# Shaping a minibinder against a protein-glutamate O-methyltransferase

The binder covered an exposed β-strand edge, a neighbouring hydrophobic patch and a rim of charged helices on its target, a protein-glutamate O-methyltransferase from Gammaproteobacteria. All structures and binding effects described here were computed, not measured.

Target sequence: MQTTQNWSLQQLPEMDAHQFQQWQTLLEARTGVCVSDQRKTFLQTSVGTRMRELKIADYQTYYEHVTQGAAGAVEWSALIERLTVRETSFMRHRPSFDAIGQHLDRLLVGRAADRPLQLWSVGCASGEEAYSMAIVSEQSIAAAGGHASGYGIWATDISLKALEQGRTAVYPGNRLGGLDERERREWLQTLPNDRYEIAYALRDRVCFSRLNILELAQAPIRDLDIIFCQNLLIYFRRWRRRDLLNLLATRLAPGGMLIIGLGEIMDWNNPLLERLPDDQVQAYVRRESTGLLE

Starting binder, 85 residues: MKKFTFTGPFSNVFVALLRFVQIYLRESSGEDGPIIEEIKSYKELSDDKWELELQIDGIDFLFIITRDGNRYSMEVEELSDSKRR

Backbone model:
């Protein structure tokens, strides 16, 4: 006969269906993130780790703690940091960054000197994505012979801990495999213990903001030249993916490009946008009667 | 309270604000840029005037932003509800 429940410090009992549904509902209501049944173990482990740290052995007691009062809000913040840990790397999908560079090259032709390039890394995690976008922007501006107003990158994520890591801009060498030798030489400073710091010139171009995707409609940003949204949509229900992408489309400048993860949504169209015909990326350009893209 | 002006093709107030945060609030913090921790409110007071309340690095700020053509004026005030100092 096998012991199936262990509420001791070594192991908590498995969440029952009611408990799991409570947590699914709470997480989705507060963040939009949908935890499928296949991810029950992940949710249970994250909750259980916090419960052990607080010496709480009962799921309902912890749920009530998280949902009540100012102390509950503090604990929610701690829990959400565990639930939103995501691995990423520099130049995670090189074809996407190549597509951005080619598009920025086009946008720089005849661009007014006082019109900066404006980019958004949606769900930036610890900032590798945002800094990869900065490197590509620097390459395009240099190829154009300079651009007086430069560029700016808005990097948003729900995890304040991830944003703090991005602000510090120090990474272990195993995050850098996507960078080629020229990029490493140009933009990294070697630190002790196989760590690397991003050049200040790139750090100066990235603004980190904590943003819950449910509050995105309220953010007053528009006229973006690049919106990068990869490895994020997979956490949301399909209807929410469509709503998010439709909203992002409205935030592009005419001729701006939205680039998403391959296959993260199927059969989505937006009348403002035209899909690029490159099978290695899933990118869309905002239509414009002025023909700025051409 | 401090007042700043700058010129640019800022097509909306939030982009102008991001540039302000990157350049003008870094002066005293050294190498690390600020983090916008919360957009507490956003109001369009008119077609050329906005009010934003942001929490930046644990401090609440009120911004009043006015546009005249391609020129922006920002007034910035740290909010007094943070009375620890």
């Amino acid at each position: 006969m096998q012991t199936t429940q262990n509420w001791s410090l070594q192991q908590l009992p498995e969440m029952d269906a009611h408990q799991f549904q409570q947590w699914q509902t709470l997480l989705e209501a507060r963040t939009g993130v949908c935890v499928s049944d296949q991810r029950k173990t992940f949710l249970q482990t994250s909750v259980g780790t916090r419960m052990r740290e607080l010496k709480i052995a009962d799921y309902q007691t912890y749920y009530e703690h998280v949902t009540q009062g100012a102390a509950g809000a503090v604990e929610w913040s701690a829990l959400i940091e565990r639930l939103t840990v995501r691995e990423t790397s520099f130049m995670r999908h090189r074809p996407s960054f190549d597509a951005i560079g080619q598009h920025l090259d086009r946008l720089l032709v005849g661009r007014a000197a006082d019109r900066p390039l404006q980019l958004w890394s949606v769900g930036c995690a610890s900032g590798e994505e945002a800094y990869s976008m900065a490197i590509v922007s620097e390459q395009s501006i240099a190829a154009a012979g300079g651009h007086a107003s430069g560029y700016g990158i808005w990097a948003t994520d729900i995890s304040l801990k991830a944003l703090e890591q991005g602000r510090t801009a120090v990474y272990p060498g195993n995050r850098l495999g996507g960078l080629d030798e020229r990029e490493r030489r140009e933009w990294l400073q070697t630190l002790p213990n196989d760590r690397y710091e991003i050049a200040y010139a790139l750090r100066d171009r990235v603004c980190f903001s904590r943003l819950n995707i449910l509050e995105l409609a309220q953010a007053p940003i528009r006229d973006l030249d690049i919106i990068f949204c990869q490895n994020l949509l997979i956490y949301f229900r399909r209807w929410r993916r469509r709503d998010l992408l439709n909203l992002l489309a409205t935030r592009l400048a005419p001729g701006g490009m939205l680039i998403i993860g391959l296959g993260e949504i199927m059969d989505w169209n937006n009348p403002l946008l035209e899909r690029l015909p490159d099978d290695q990326v899933q990118a869309y350009v905002r239509r414009e009667s002025t023909g700025l893209l051409e | 309270m401090k007042k700043f002006t700058f010129t640019g093709p800022f097509s909306n107030v939030f982009v102008a604000l991001l540039r302000f945060v990157q350049i003008y609030l870094r002066e005293s913090s050294g190498e690390d840029g600020p983090i916008i921790e919360e957009i507490k409110s956003y109001k369009e007071l008119s077609d050329d005037k906005w009010e934003l309340e942001l929490q930046i690095d644990g401090i609440d700020f009120l911004f009043i932003i006015t546009r005249d053509g391609n020129r922006y004026s920002m007034e910035v005030e740290e909010l007094s509800d943070s009375k620890r100092r």

At the start, I36 in the binder's second strand made backbone hydrogen bonds with target F208 and R210. F14, in the binder's first helix, lay against target W154, P220 and I221. Each mutant was compared with the parent sequence, meaning the best design up to that point.

## 1. N12W

Binder loop residue N12 hydrogen-bonded to the backbone of target R222. With tryptophan there, the mutant ranked about the same and was not kept. The binder shifted, W12 met target P116, Y151 and G152, and binder V15 left target Q118. Gains and losses may have cancelled.

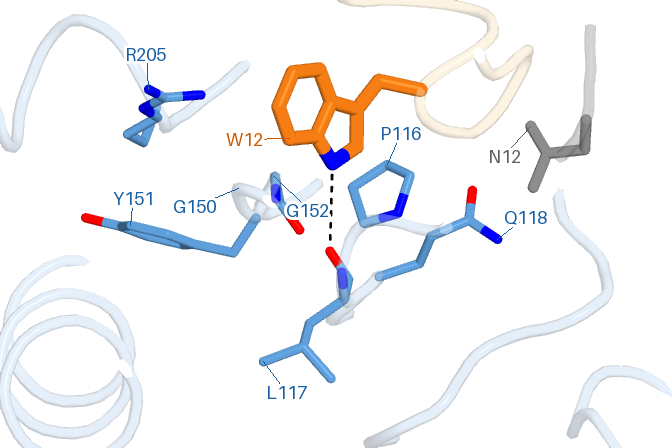
N12W near target P116, Y151 and G152, with the old binder laid onto the new pose, the old side chain gray, the new one orange and target residues blue. Only one of the repeated predictions is pictured each time, with dashes for its possible hydrogen bonds; some don't hold up in repeat predictions, and the text doesn't count them.

## 2. E37P

E37, in the binder's second strand, only grazed target L160 and R210. The predicted effect of proline was negative, and the swap was dropped. P37 made a backbone hydrogen bond with target R210, but nearby contacts were rearranged: binder I36 gained target L160 and L163, while binder I35 lost L163 and E164. Proline's rigid ring may have distorted this stretch.

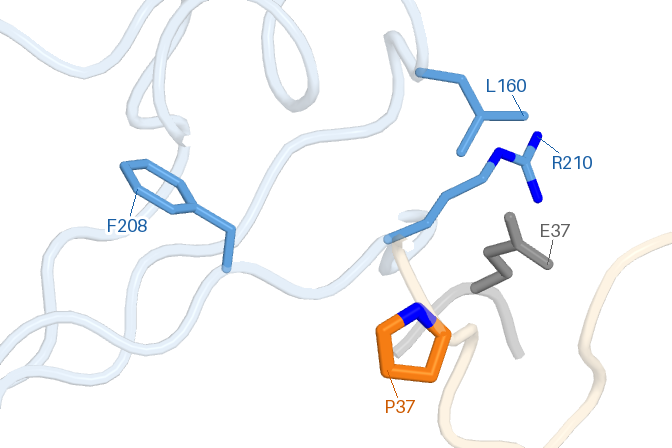
E37P beside target L160, F208 and R210.

## 3. V13S

Binder loop residue V13 had no consistent partner on the target. The serine mutant ranked better and became the parent sequence. S13 hydrogen-bonded to target Q118, and the pose shifted. Binder V15, R19 and Q22 gained target G152, R205 and the V206 backbone, respectively, while binder L18 left target C207. The benefit could reflect the repositioned helix as much as the new hydroxyl.

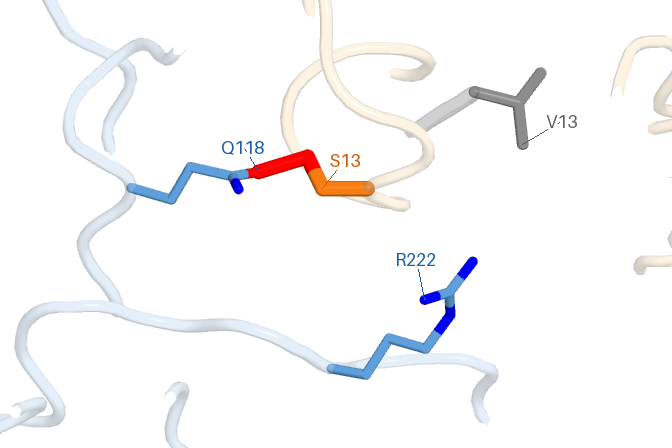
V13S near target Q118 and R222, with the old binder laid onto the new pose.

## 4. R26V

From the binder's first helix, R26 rested against target Y200, hydrogen-bonded to it and formed a salt bridge with target D204. Valine left the ranking essentially unchanged, so arginine stayed. V26 merely brushed Y200, but binder P9, S11 and L18 gained target A148, D114 and C207, perhaps offsetting the lost polar bonds.

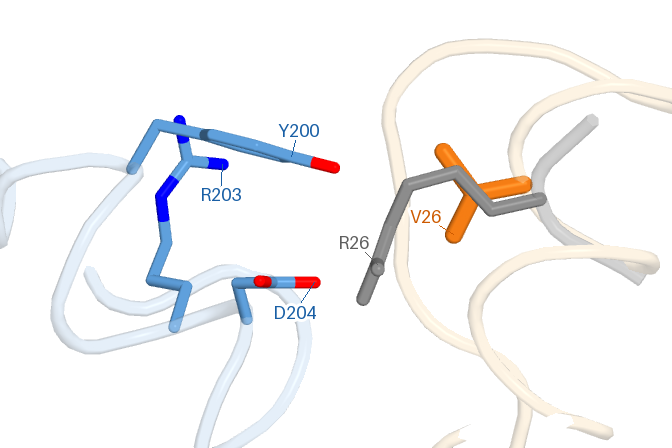
R26V beside target Y200, R203 and D204.

## 5. D32V

In the parent sequence, binder loop residue D32 formed a salt bridge with target R203. The predicted effect of valine was neutral, and it was not adopted. V32 lay against target Y200 and R203, while binder L18 and I36 reached target C207. Nonpolar contact apparently substituted for the charge pair.

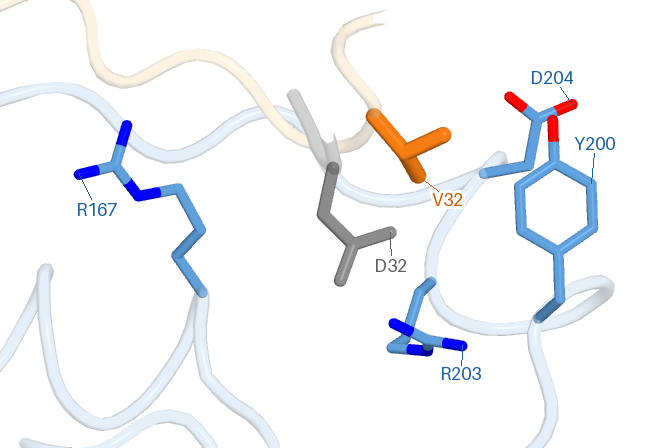
D32V among target R167, Y200, R203 and D204.

## 6. P34E

P34, in the same binder loop, made only glancing contact with target R167. Glutamate ranked level with proline, which was retained. E34 skimmed target R167 and F208 without forming a salt bridge, suggesting that an opposite charge nearby was not enough to make a pair.

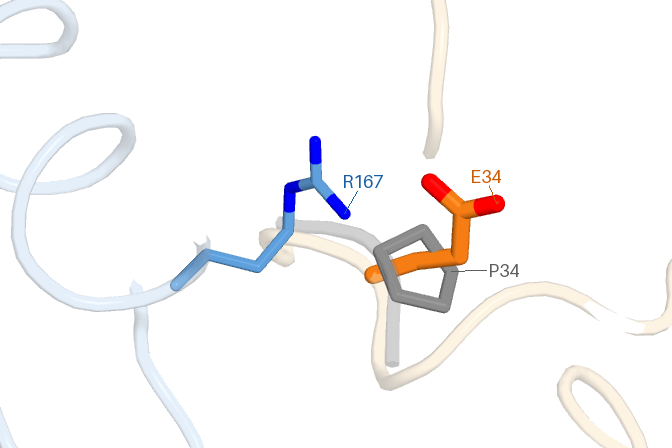
P34E next to target R167.

## 7. L18A/I36V

Binder helix residue L18 touched target W154, while binder I36 paired with the target strand and leaned on its S209. This double mutant ranked worse and was discarded. A18 still reached W154, and V36 kept the pairing while adding contact with W154 and a backbone hydrogen bond to S209. These contacts did not explain the decline. Smaller side chains may have filled space less well, but neither swap was tested alone.

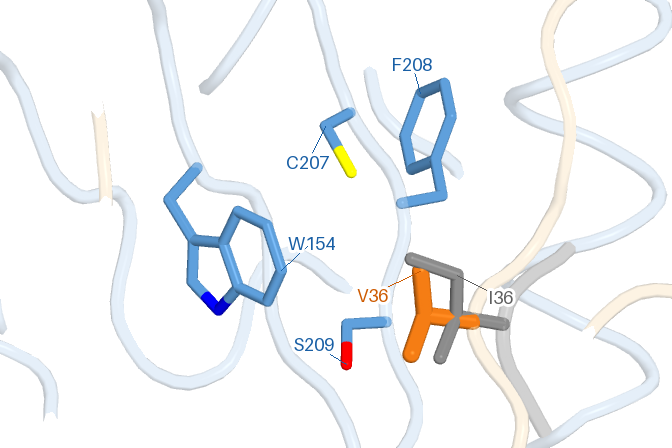
I36V with target W154, C207, F208 and S209.

## 8. E37H

Binder E37 now rested against target L160. Histidine made no appreciable difference to the ranking and was left out. H37 touched the same leucine, so this contact did not seem to need a negative charge. Unlike proline, histidine also preserves an ordinary strand backbone.

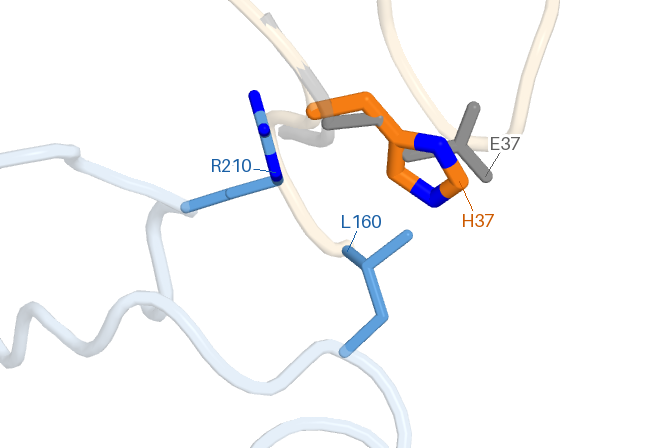
E37H beside target L160 and R210.

## 9. I35L

Binder loop residue I35 nestled among target L163, E164, R167 and F208. Its isomer leucine ranked about equally, and the parent sequence stood. L35 kept only L163 and F208, which hinted that these hydrophobic partners mattered most, although binder L18 also regained target C207.

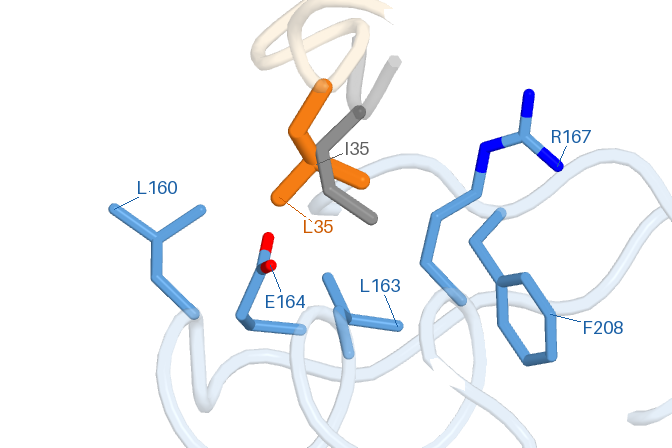
I35L among target L163, E164, R167 and F208.

## 10. L18V/E38I

Binder L18 lay against target W154, and binder strand residue E38 scarcely reached target R210. Together the swaps had a negative predicted effect, and neither was kept. V18 only grazed target W154 and C207, as I38 did target R210 and E215. Binder R19 and R26 lost their packing against target R205 and Y200. A shorter, β-branched residue may have unsettled the helix, though E38I could also have contributed.

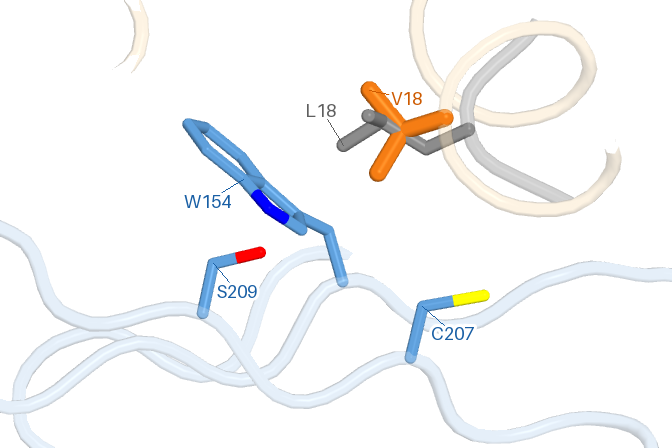
L18V near target W154, C207 and S209.

## 11. P34D

Binder P34, at the fringe of target R167, was swapped for aspartate. The ranking hardly moved, so proline remained. D34 stayed marginal to target R167 and F208, and binder P9 gained target A148. Like glutamate, aspartate seemed poorly placed for a salt bridge.

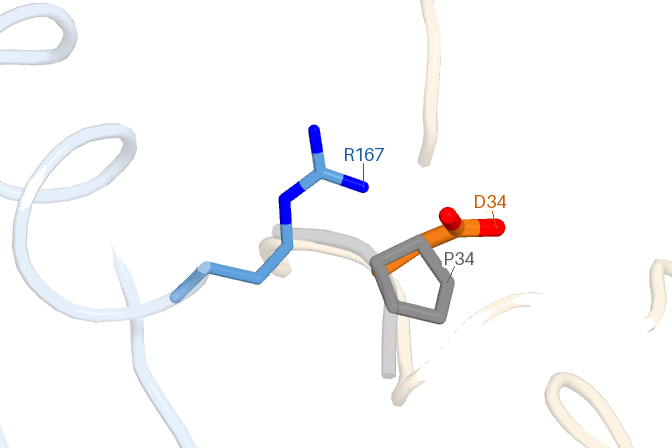
P34D next to target R167.

## 12. I36S/D57H

Binder I36 made backbone bonds with target F208 and R210 and touched S209, while binder loop residue D57 formed a salt bridge with target R167. The mutant ranked far worse and was rejected. S36 lost the strand pairing and only skimmed target L160, H57 had no stable partner, and binder I35 lost target R167. Serine favors strands less than isoleucine does, and histidine cannot supply a negative charge, so either swap or both could have been responsible.

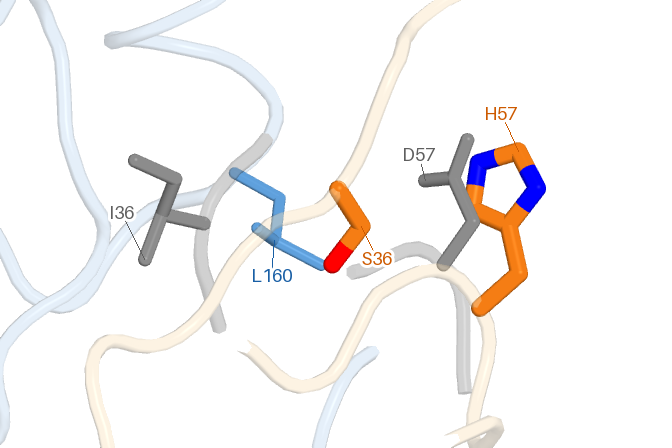
I36S/D57H with target L160, the old binder laid onto the new pose.

## 13. Y42I

Y42, in the binder's second strand, sat against target P220. Isoleucine was neutral in the predictions and was not carried forward. I42 still met P220, suggesting that an aromatic ring was optional. Binder L18 gained target C207, while binder F14 lost P220 and binder S13 lost its hydrogen bond to target Q118, so that bond did not appear indispensable.

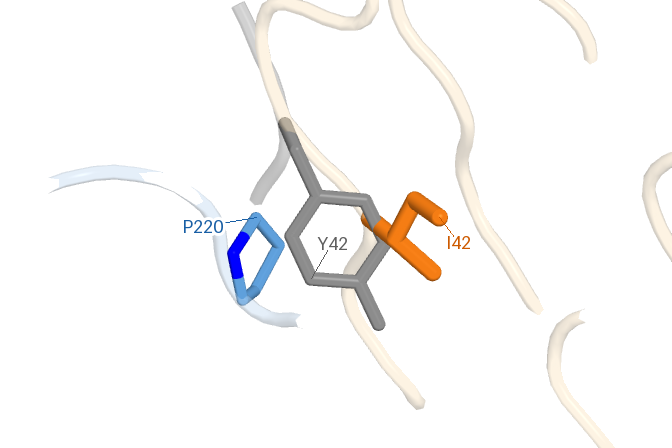
Y42I beside target P220.

## 14. G33Q

Binder loop residue G33 had only faint contact with target R167. The predicted effect of glutamine was positive, and it joined V13S in the parent sequence. Q33 lay against target R167, R203 and F208 and hydrogen-bonded to the backbones of target R203 and V206. A long side chain with an amide tip probably both filled space and satisfied exposed backbone groups, outweighing the loss of binder D32's salt bridge to R203.

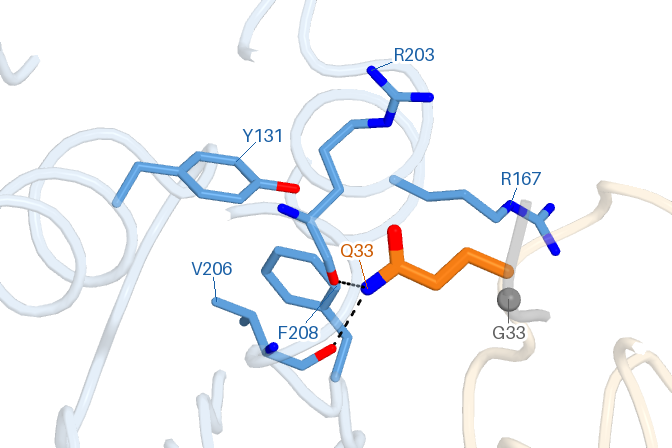
G33Q among target R167, R203, V206 and F208.

## 15. Q22N

Binder helix residue Q22 now leaned on target C207. Shortening it to asparagine gave a similar rank, and glutamine was retained. N22 only brushed target V206 and C207, implying that the original contact contributed little.

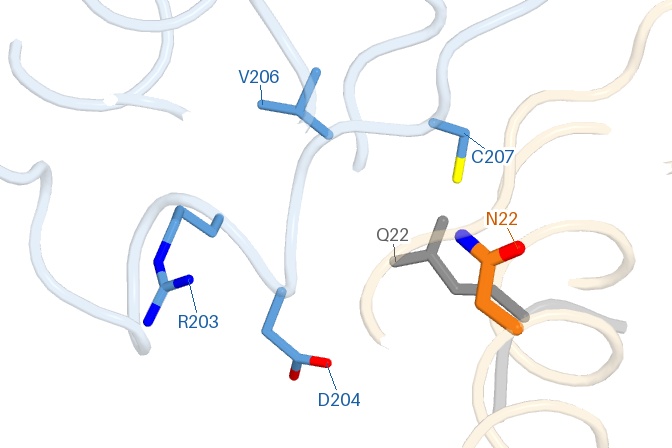
Q22N near target V206 and C207.

## 16. F10P/V15I

Binder loop residue F10 touched target D114, and binder helix residue V15 touched target G152. The pair ranked better, and both swaps were kept. P10 held on to D114, while I15 spread across target Q118, G152, W154 and I221. Binder R19 gained target C207, and binder S11 lost target P116. Isoleucine may have filled the hydrophobic patch more fully, and proline may have stiffened the loop, but their effects were not separated.

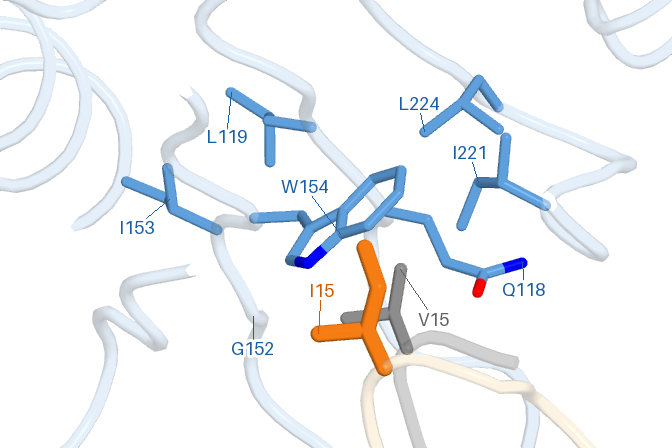
V15I among target Q118, G152, W154 and I221.

## The final design

The best design overall carried F10P/V13S/V15I/G33Q. It ranked far better than the start, and its interface was predicted with confidence.

Final sequence: MKKFTFTGPPSNSFIALLRFVQIYLRESSGEDQPIIEEIKSYKELSDDKWELELQIDGIDFLFIITRDGNRYSMEVEELSDSKRR

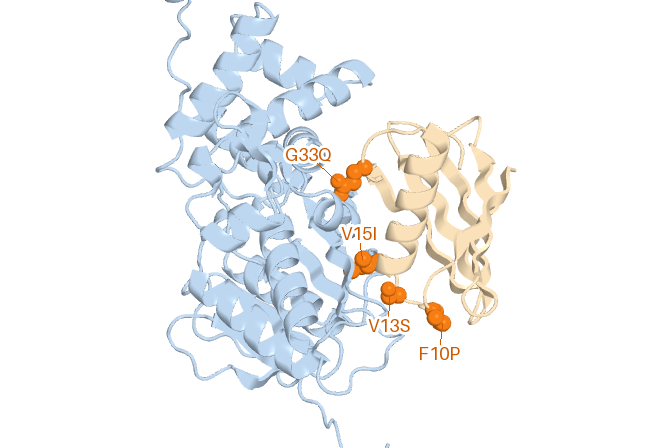
The final complex, with the target pale blue, the binder pale orange and the side chains changed by F10P/V13S/V15I/G33Q as orange spheres.

## What this target wants from a binder

The predictions favored a binder strand paired with target F208 and R210, with a strand-forming hydrophobic residue such as isoleucine at binder position 36 and isoleucine or leucine at 35. They also favored substantial nonpolar side chains around target W154 and I221, supplied by binder F14, I15 and L18. Tyrosine or isoleucine at binder position 42 covered target P220.

Around this core, the favored binder residues were a small polar serine at 13, near target Q118, and a glutamine at 33 that reached the target backbone. Proline at 10 was favored in company with I15. Binder positions 22, 26, 32 and 34 tolerated the swaps tried without improving.

The predictions argued against proline at binder position 37. They also cautioned against shrinking L18, although that was only tried alongside other swaps, and most strongly against giving up the I36 strand pairing together with the salt bridge from binder D57 to target R167.